User: What chemical problem does the sensor protein CitS from Halalkalibacterium halodurans pose for an antibody Fv?

The target is: AQTHEFSNKLNTISGFLQLGKIDEAVDFIQKERKIQQEWIHFFIERVNDPTVSAVLLGKISQAQELGIDVDIDPSSQLLTPLQERQQELLVTMIGNLLENAFDALLASGIENKKIYISFTDMGDDFIFEVEDNGPGIPPQLMESIFEEGFSTKEGTHRGFGLALVKKAVHELGGAIFLEEGELGGACFVLTIPKHE

The starting design is: VH: EVQLVESGGGLVQPGGSLRLSCAASGFTFSNYAIHWVRQAPGKGLEWVARISWSGGYTRYADSVKGRFTISADTSKNTAYLQMNSLRAEDTAVYYCARGGFRYPLDYWGQGTLVTVSS VL: DIQMTQSPSSLSASVGDRVTITCRASQSIYSYVAWYQQKPGKAPKLLIYAASSLESGVPSRFSGSRSGTDFTLTISSLQPEDFATYYCQQYYRWPLTFGQGTKVEIK

Here is the predicted structure of the unmutated complex.
């Protein structure tokens, strides 16, 4: 659903540009004014994959609407080309990790909601990390949060999206795991081998 | 040319405080993080802390958490390590290094000596 | 914390020898390993990143490899300027951790 909505926005921009309607494309982008200009510049420089850039920009815009402050580690980069299947599944996994963080923060009642995103291609694996300052994951739940249909009784949906992420990353030969973060919440880490 | 220059080391008594500086130049500061790594005399390397330039995102080794604070002033291209409640085991050469999230420490300063002794 | 167990702690070799230094991670860290050279009185210098990628300006006699959680730094033909202490380091998880170092002495 997130990828489909974003694809529609990209198709609209592409349509304006293909018709030579530059002012209309700019106006459309400005109406999406929730996207910060510095983020666009960062992604042009640090992320070679336009589909991954689009998902991240869309999620940053969504976070702004929700009152969630999002930062990305400035040393993050994704310059290594993704295979088509890697791109498809990575987009899905990024979206689900960020939606889980949104849901946890919104359910928590925490005043100063924050997400920190980091990613790298500086090894044989791609690594993505999503950290929030929410309530975190109790140790006794760490194995069960990846099970299909898992939910806490407070209505958090971390387990549903996380089961999908675990399935997707396993198809790519990678892994997902939880780290203890500096923000006091959950820190999910994806690892994806560049080659199989 | 990438340069990192540490300063502020010296002799300090246990329980005392000291602030180290790391002046950075020759690279786009917003694209990297600054780390502190220390080396006790005759010993190996120990990572201490890091800060991102743009986000204020910090991480600390457990041995210094609550006592040390890393900060940055982007207008001066300088990172700082405020060291409080110093102990004898904090005696080391302190290096600043350029790195980031899952990124190697590709440039290092020459280090500044901190000695914690009565 | 991820332990990086480096061996040997020291070695002596002649100019021209092939030198191998080994580092074992206490858990999977994929290829997120760097190797540093530190000469006496100097700061460490990055040699290898991503387990096997040679940093710019580093002589081609240095190489790195990975087998599971075992990582190796190789100097194919030791030169007099290679007298130094070598450290492996994982940059996969916080906190960043280093091996204890290997001192290479020229006979």
């Amino acid at each position: 659903a997130q990828t489909h909505e974003f694809s529609n926005k990209l198709n609209t921009i592409s349509g304006f540009l293909q018709l030579g309607k530059i002012d209309e494309a700019v106006d459309f982008i400005q109406k999406e004014r929730k996207i910060q200009q510095e983020w666009i510049h960062f992604f042009i420089e640090r992320v070679n994959d336009p589909t991954v850039s689009a998902v991240l920009l869309g999620k940053i815009s969504q976070a702004q609407e929700l009152g969630i402050d999002v930062d990305i580690d400035p040393s993050s980069q994704l310059l290594t080309p993704l295979q088509e299947r890697q791109q498809e599944l990575l987009v899905t996994m990024i979206g689900n990790l960020l939606e889980n963080a949104f849901d946890a923060l919104l359910a928590s009642g925490i005043e100063n909601k924050k997400i920190y995103i980091s990613f790298t291609d500086m090894g044989d694996d791609f690594i993505f990390e999503v950290e929030d300052n929410g309530p975190g994951i109790p140790p006794q739940l760490m194995e069960s949060i990846f099970e299909e249909g898992f939910s806490t009784k407070e209505g958090t949906h971390r387990g549903f999206g996380l089961a999908l992420v675990k399935k997707a990353v396993h198809e790519l030969g990678g892994a997902i795991f939880l780290e203890e973060g500096e923000l006091g919440g959950a820190c999910f880490v994806l690892t994806i081998p560049k080659h199989e | 040319e990438v340069q990192l220059v540490e300063s502020g080391g010296g002799l300090v008594q246990p329980g005392g405080s000291l602030r180290l500086s790391c002046a950075a130049s020759g690279f786009t500061f917003s694209n990297y993080a600054i780390h502190w790594v220390r080396q006790a005399p005759g010993k190996g390397l120990e990572w201490v802390a890091r800060i991102s330039w743009s986000g204020g995102y910090t991480r600390y080794a457990d041995s210094v958490k609550g006592r040390f604070t890393i900060s940055a002033d982007t207008s001066k291209n300088t990172a700082y390590l405020q060291m409080n409640s110093l102990r004898a085991e904090d005696t080391a050469v302190y290096y600043c290094a350029r790195g980031g999230f899952r990124y190697p420490l590709d440039y290092w300063g020459q280090g500044t000596l901190v000695t914690v002794s009565s | 914390d991820i332990q990086m167990t480096q061996s040997p702690s020291s070695l002596s070799a002649s100019v021209g020898d092939r030198v191998t230094i080994t580092c074992r991670a206490s858990q999977s860290i994929y290829s997120y390993v760097a190797w540093y050279q530190q000469k006496p009185g100097k700061a460490p210098k990055l040699l290898i990143y991503a387990a096997s990628s040679l940093e710019s300006g580093v002589p081609s006699r240095f190489s790195g490899s990975r087998s599971g959680t075992d990582f190796t730094l190789t100097i194919s033909s030791l030169q007099p300027e290679d007298f130094a202490t070598y450290y492996c380091q994982q940059y996969y998880r916080w906190p960043l951790t280093f091996g204890q170092g290997t001192k290479v002495e020229i006979k």

Expert: The site spans strands and loops where acidic side chains mingle with nonpolar ones. A binder has to cover nonpolar surface without stripping water from carboxylates and leaving them unpartnered. All structures and binding changes here are computed predictions, not experimental observations. HC and LC mark the antibody's heavy and light chains, each numbered sequentially.

User: What happens with HC N31S, LC E55Q and LC R93S?

Expert: Predicted binding is probably reduced, so the starting design stays. The mutations shorten a polar side chain in CDR-H1 and remove charges from CDR-L2 and CDR-L3. Neither design docks reliably, so contacts offer no explanation.

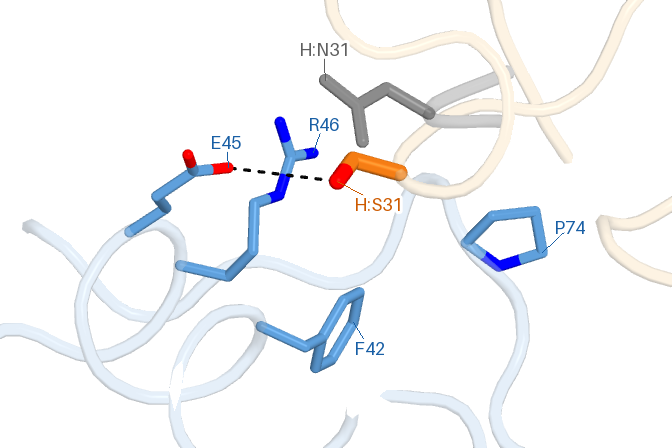
HC N31S is shown with target Phe42, Glu45, Arg46 and Pro74, with the old side chain gray, the new one orange and target residues blue. In every panel, a dashed line is a polar contact in that particular model; a bond that most other predictions lack is treated as absent in the text.

User: What if those LC mutations accompany HC S52Y instead?

Expert: The predicted effect is negative, and the set is dropped. A bulky aromatic replaces a small CDR-H2 residue, but without a dependable pose, crowding is only a guess.

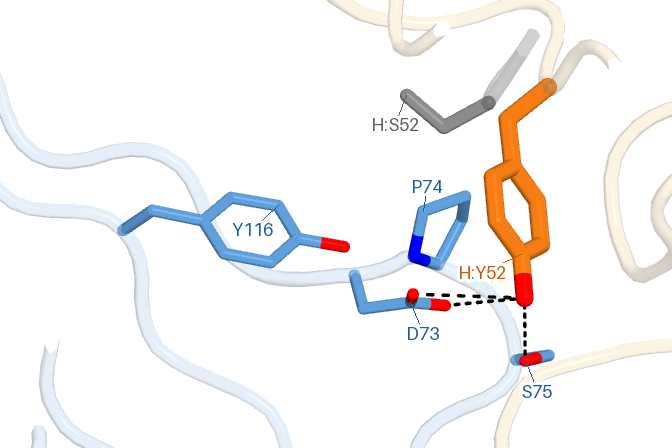
HC S52Y is shown with target Asp73, Pro74, Ser75 and Tyr116.

User: And LC S31A alone?

Expert: This step probably reduces predicted binding and is not kept. CDR-L1 loses a hydroxyl, though its placement against the target is uncertain before and after.

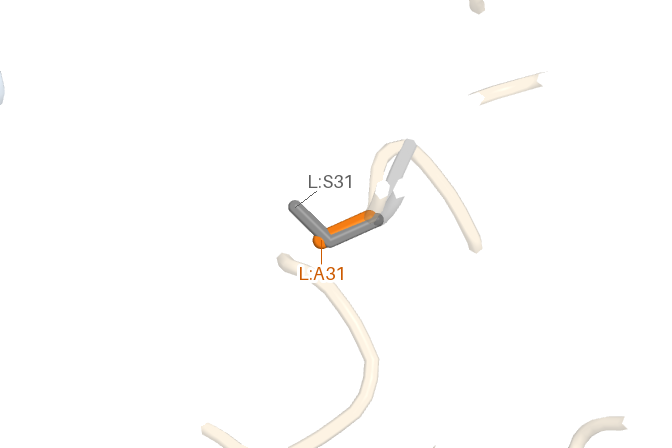
LC S31A is shown with the old binder laid onto the new pose and no target residue close enough to draw.

User: How about HC I34M with LC E55Q and R93S?

Expert: The predicted effect is probably negative, leaving the start as the best design so far. A flexible side chain replaces a branched one in CDR-H1, and docking remains unresolved. Because the LC pair always has company in these steps, it cannot be singled out for blame.

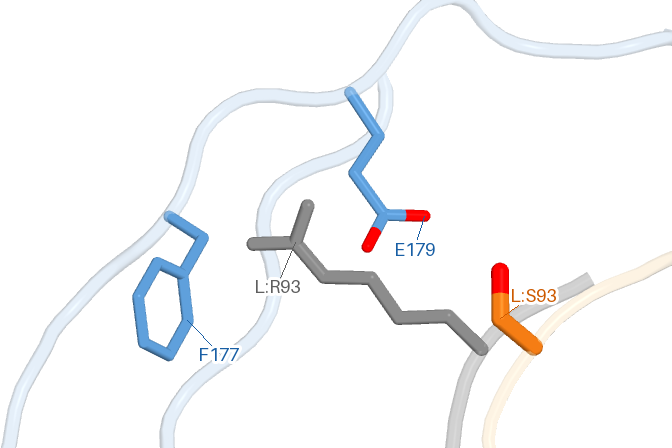
LC R93S is shown with target Phe177 and Glu179.

User: What do HC A33H, W53P and G55K do?

Expert: Predicted binding is greatly improved, making this the best design so far. A well-defined pose emerges. HC His33 in CDR-H1 rests against target Asp73 and hydrogen-bonds to it, while HC Lys55 in CDR-H2 forms a salt bridge with target Asp71. Alanine and glycine have no side chains capable of these bonds.

HC Pro53 makes no lasting contact, although removing tryptophan's bulk or stiffening CDR-H2 might help. Partnering the acids is a plausible reason for the gain, but the mutations share the credit.

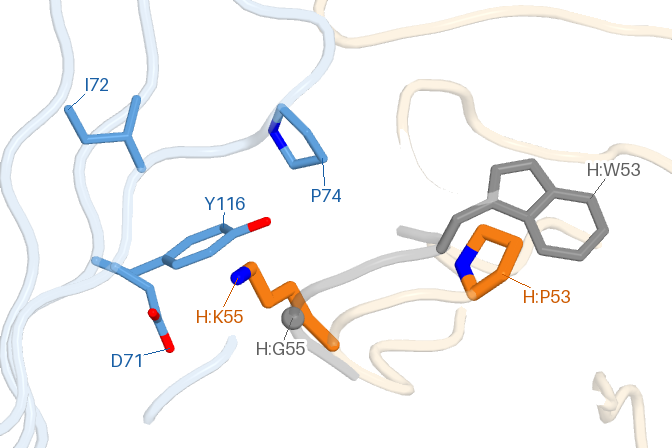
HC G55K and W53P are shown with target Asp71, Ile72, Pro74 and Tyr116.

User: From there, what about HC S30M, F101L and R102I with LC Y30G and S31N?

Expert: Predicted binding is sharply reduced, and none is retained. In the best design so far, HC Phe101 of CDR-H3 lies across target Ser118, Phe119, Thr120, Ile127 and Glu129, and HC Arg102 forms salt bridges with target Glu129 and Glu179. LC Tyr30 leans on target Asp125 and Thr191, LC Ser31 hydrogen-bonds to the backbone of target Asp124, and HC Ser30 merely grazes target Pro74.

The mutant has no reliable pose. Losing aromatic surface and a complementary charge together likely explains that, though their shares are unknown.

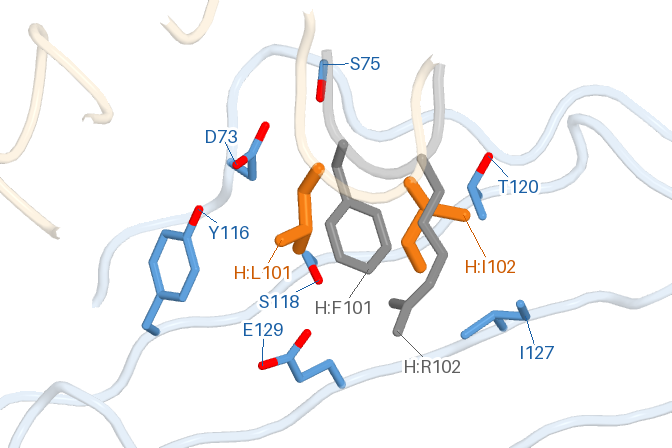
HC F101L and R102I are shown with target Ser118, Thr120, Ile127 and Glu129.

User: What follows from HC K55G with LC Y91H, R93S, W94R and L96Y?

Expert: The predicted effect is slightly positive, and the whole set carries forward. In CDR-L3, LC Arg94 forms salt bridges with target Glu129 and Glu182, where tryptophan only brushes the latter. New hydrogen bonds also link HC Tyr103 to target Gln77 and the Ser75 backbone, and LC Tyr32 to the backbone of target Gly123.

In exchange, the salt bridges from HC Lys55 to target Asp71 and from LC Arg93 to target Glu179 disappear. LC His91 lacks tyrosine's hydrogen bond to the backbone of target Met122, and LC position 96 has no persistent contact either way. Gains and losses may nearly cancel.

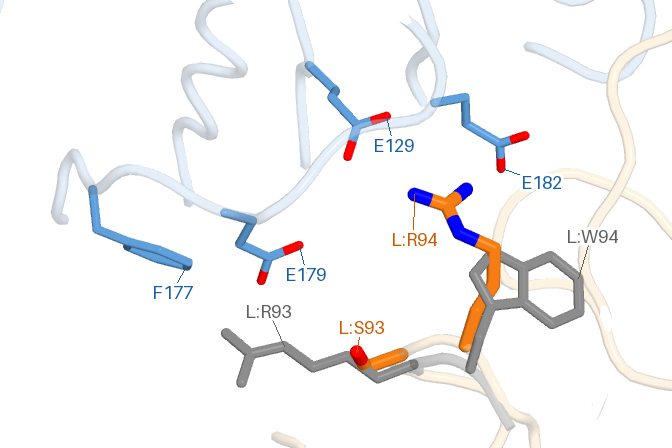
LC W94R and R93S are shown with target Glu129, Phe177, Glu179 and Glu182.

User: And HC Y103N and P104V with LC Y92I?

Expert: This step has a strongly negative predicted effect and is discarded. Beforehand, HC Tyr103 and Pro104 press against target Met122, and LC Tyr92 against target Ile127. Afterward, the antibody cannot be placed with confidence. The smaller replacements for tyrosine may cover these nonpolar residues poorly, and losing proline may loosen CDR-H3.

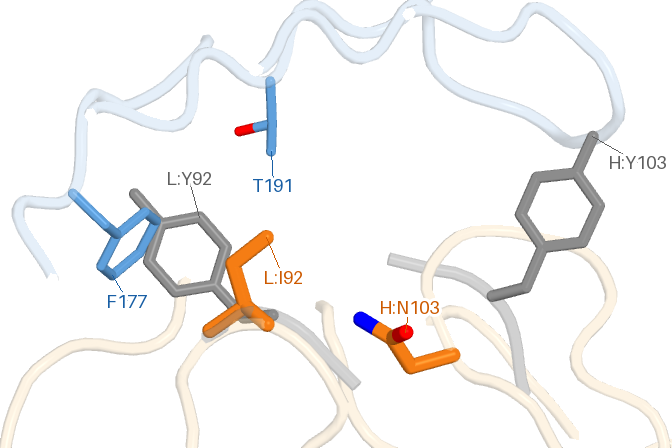
LC Y92I and HC Y103N are shown with target Phe177 and Thr191, with the old binder laid onto the new pose.

User: What about HC G55R and L105F?

Expert: Predicted binding is essentially unchanged, so the best design so far stands. Unlike glycine, HC Arg55 reaches target Asp71 for a salt bridge, while neither residue at HC position 105 holds a contact. HC Pro53 now meets target Asp73 and Pro74, and HC Ser54 hydrogen-bonds to target Tyr116, but HC His33 loses its packing against target Asp73. The new bridge may barely repay the cost of displacing water.

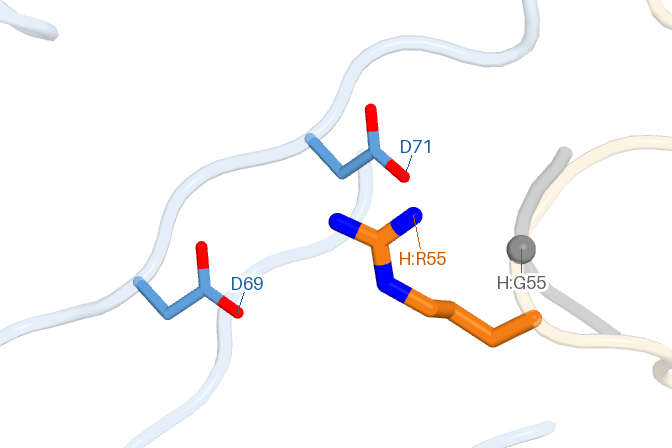
HC G55R is shown with target Asp69 and Asp71.

User: What if HC G55R comes with HC Y103W and LC R94W?

Expert: Predicted binding is improved, and this becomes the best design so far. HC Arg55 pairs with both Asp69 and Asp71 of the target. HC Trp103 gives up tyrosine's hydrogen bonds but lies against target Ser75 as well as Met122. Restoring LC Trp94 removes the bridges to target Glu129 and Glu182 from that position, and HC Arg102 loses contact with target Thr120.

The broader indole ring may suit the surface around the methionine, and arginine can span neighboring acids, but this step isolates neither effect.

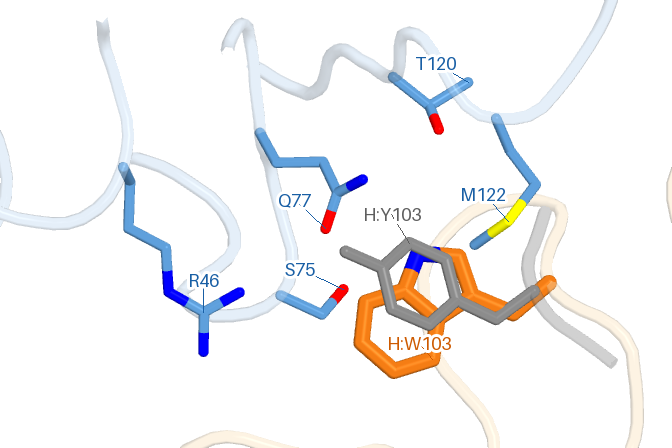
HC Y103W is shown with target Arg46, Ser75, Gln77, Thr120 and Met122.

User: What does HC F101Y do alone?

Expert: Its predicted effect is neutral, so phenylalanine stays. Tyrosine preserves the ring packing and the backbone hydrogen bond to target Ser75, and adds a hydrogen bond to target Glu129. The hydroxyl perhaps just exchanges bonds to water for a comparable bond to the acid.

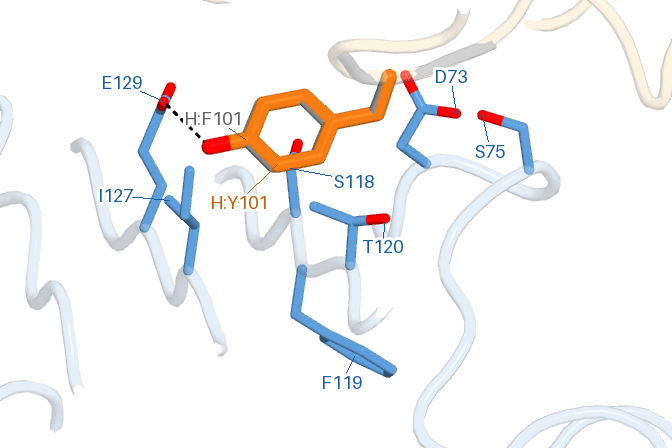
HC F101Y is shown with target Ser118, Phe119, Thr120, Ile127 and Glu129.

User: And HC N31D?

Expert: Predicted binding stays about level, and the mutation is left out. The backbone hydrogen bond between HC Asn31 and target Ser75 gives way to glancing contacts with target Arg46, Pro74 and Ser75, while HC Arg59 settles against target Gly181. The new carboxylate forms no salt bridge with target Arg46.

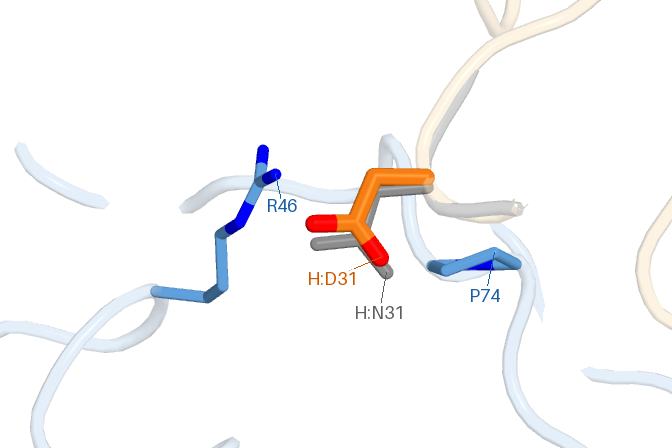
HC N31D is shown with target Arg46 and Pro74.

User: How do HC R55H, F101Y and L105F fare together?

Expert: They leave predicted binding roughly unchanged and are not adopted. HC His55 replaces arginine's salt bridges with packing against target Asp71 and Tyr116. HC Tyr101 again bonds to target Glu129, and HC Phe105 finds no stable partner. HC Arg59 and LC Trp94 gain contact with target Gly181 and Glu180, respectively. The lost bridges seem either modest in value or compensated.

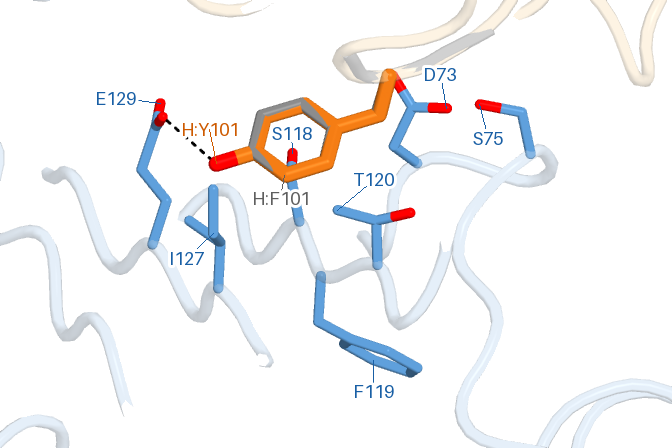
HC F101Y is shown with target Ser75, Ser118, Ile127 and Glu129.

User: What about HC L105F with Y107S?

Expert: The predicted effect is negligible, so nothing carries forward. Neither CDR-H3 position engages the target consistently, before or after. Elsewhere, HC Arg59 gains a salt bridge with target Glu180 and a hydrogen bond to the backbone of target Gly181, without evident benefit.

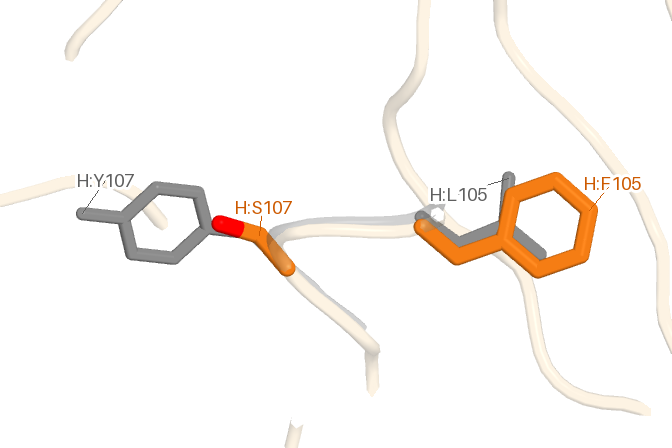
HC L105F and Y107S are shown with no target residue close enough to draw.

User: Which design is best overall?

Expert: It is the one from the step combining HC G55R, HC Y103W and LC R94W, with predicted binding greatly improved over the start. Altogether it carries HC A33H, W53P, G55R and Y103W, and LC Y91H, R93S and L96Y.

Its sequence is: VH: EVQLVESGGGLVQPGGSLRLSCAASGFTFSNYHIHWVRQAPGKGLEWVARISPSRGYTRYADSVKGRFTISADTSKNTAYLQMNSLRAEDTAVYYCARGGFRWPLDYWGQGTLVTVSS VL: DIQMTQSPSSLSASVGDRVTITCRASQSIYSYVAWYQQKPGKAPKLLIYAASSLESGVPSRFSGSRSGTDFTLTISSLQPEDFATYYCQQHYSWPYTFGQGTKVEIK

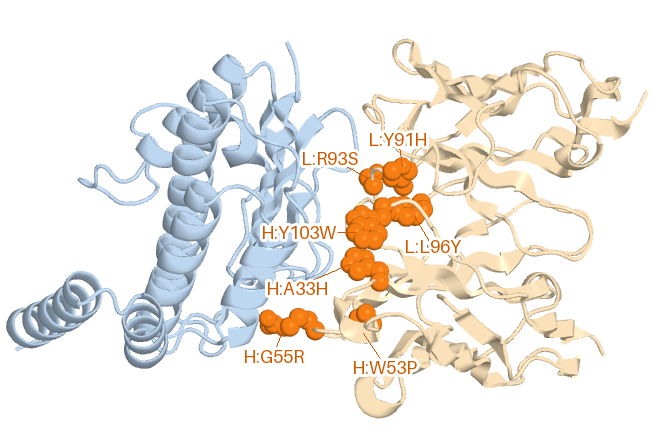
The final complex shows the target in pale blue and the binder in pale orange, with side chains that differ from the start as orange spheres.

User: What does this target want from a binder?

Expert: The predictions favor an aromatic core: phenylalanine or tyrosine at HC 101 over the target strands bearing Ser118 and Ile127, HC Trp103 and Pro104 against target Met122, and LC Tyr30, Tyr32 and Tyr92 around target Asp125 and Ile127.

They also favor hydrogen-bond donors and positive charges facing the acids, with HC His33 at target Asp73, HC Arg102 at target Glu129 and Glu179, and HC Arg50 at target Glu182. HC Arg55 suits target Asp69 and Asp71, though that position appears tolerant.

Extra salt bridges or hydrogen bonds do not reliably improve predicted binding, and changes at HC 105 and 107 show no benefit. The main thing to avoid is replacing the core rings and their CDR-H3 neighbors together with smaller or more flexible residues, since such combinations bring the largest predicted losses.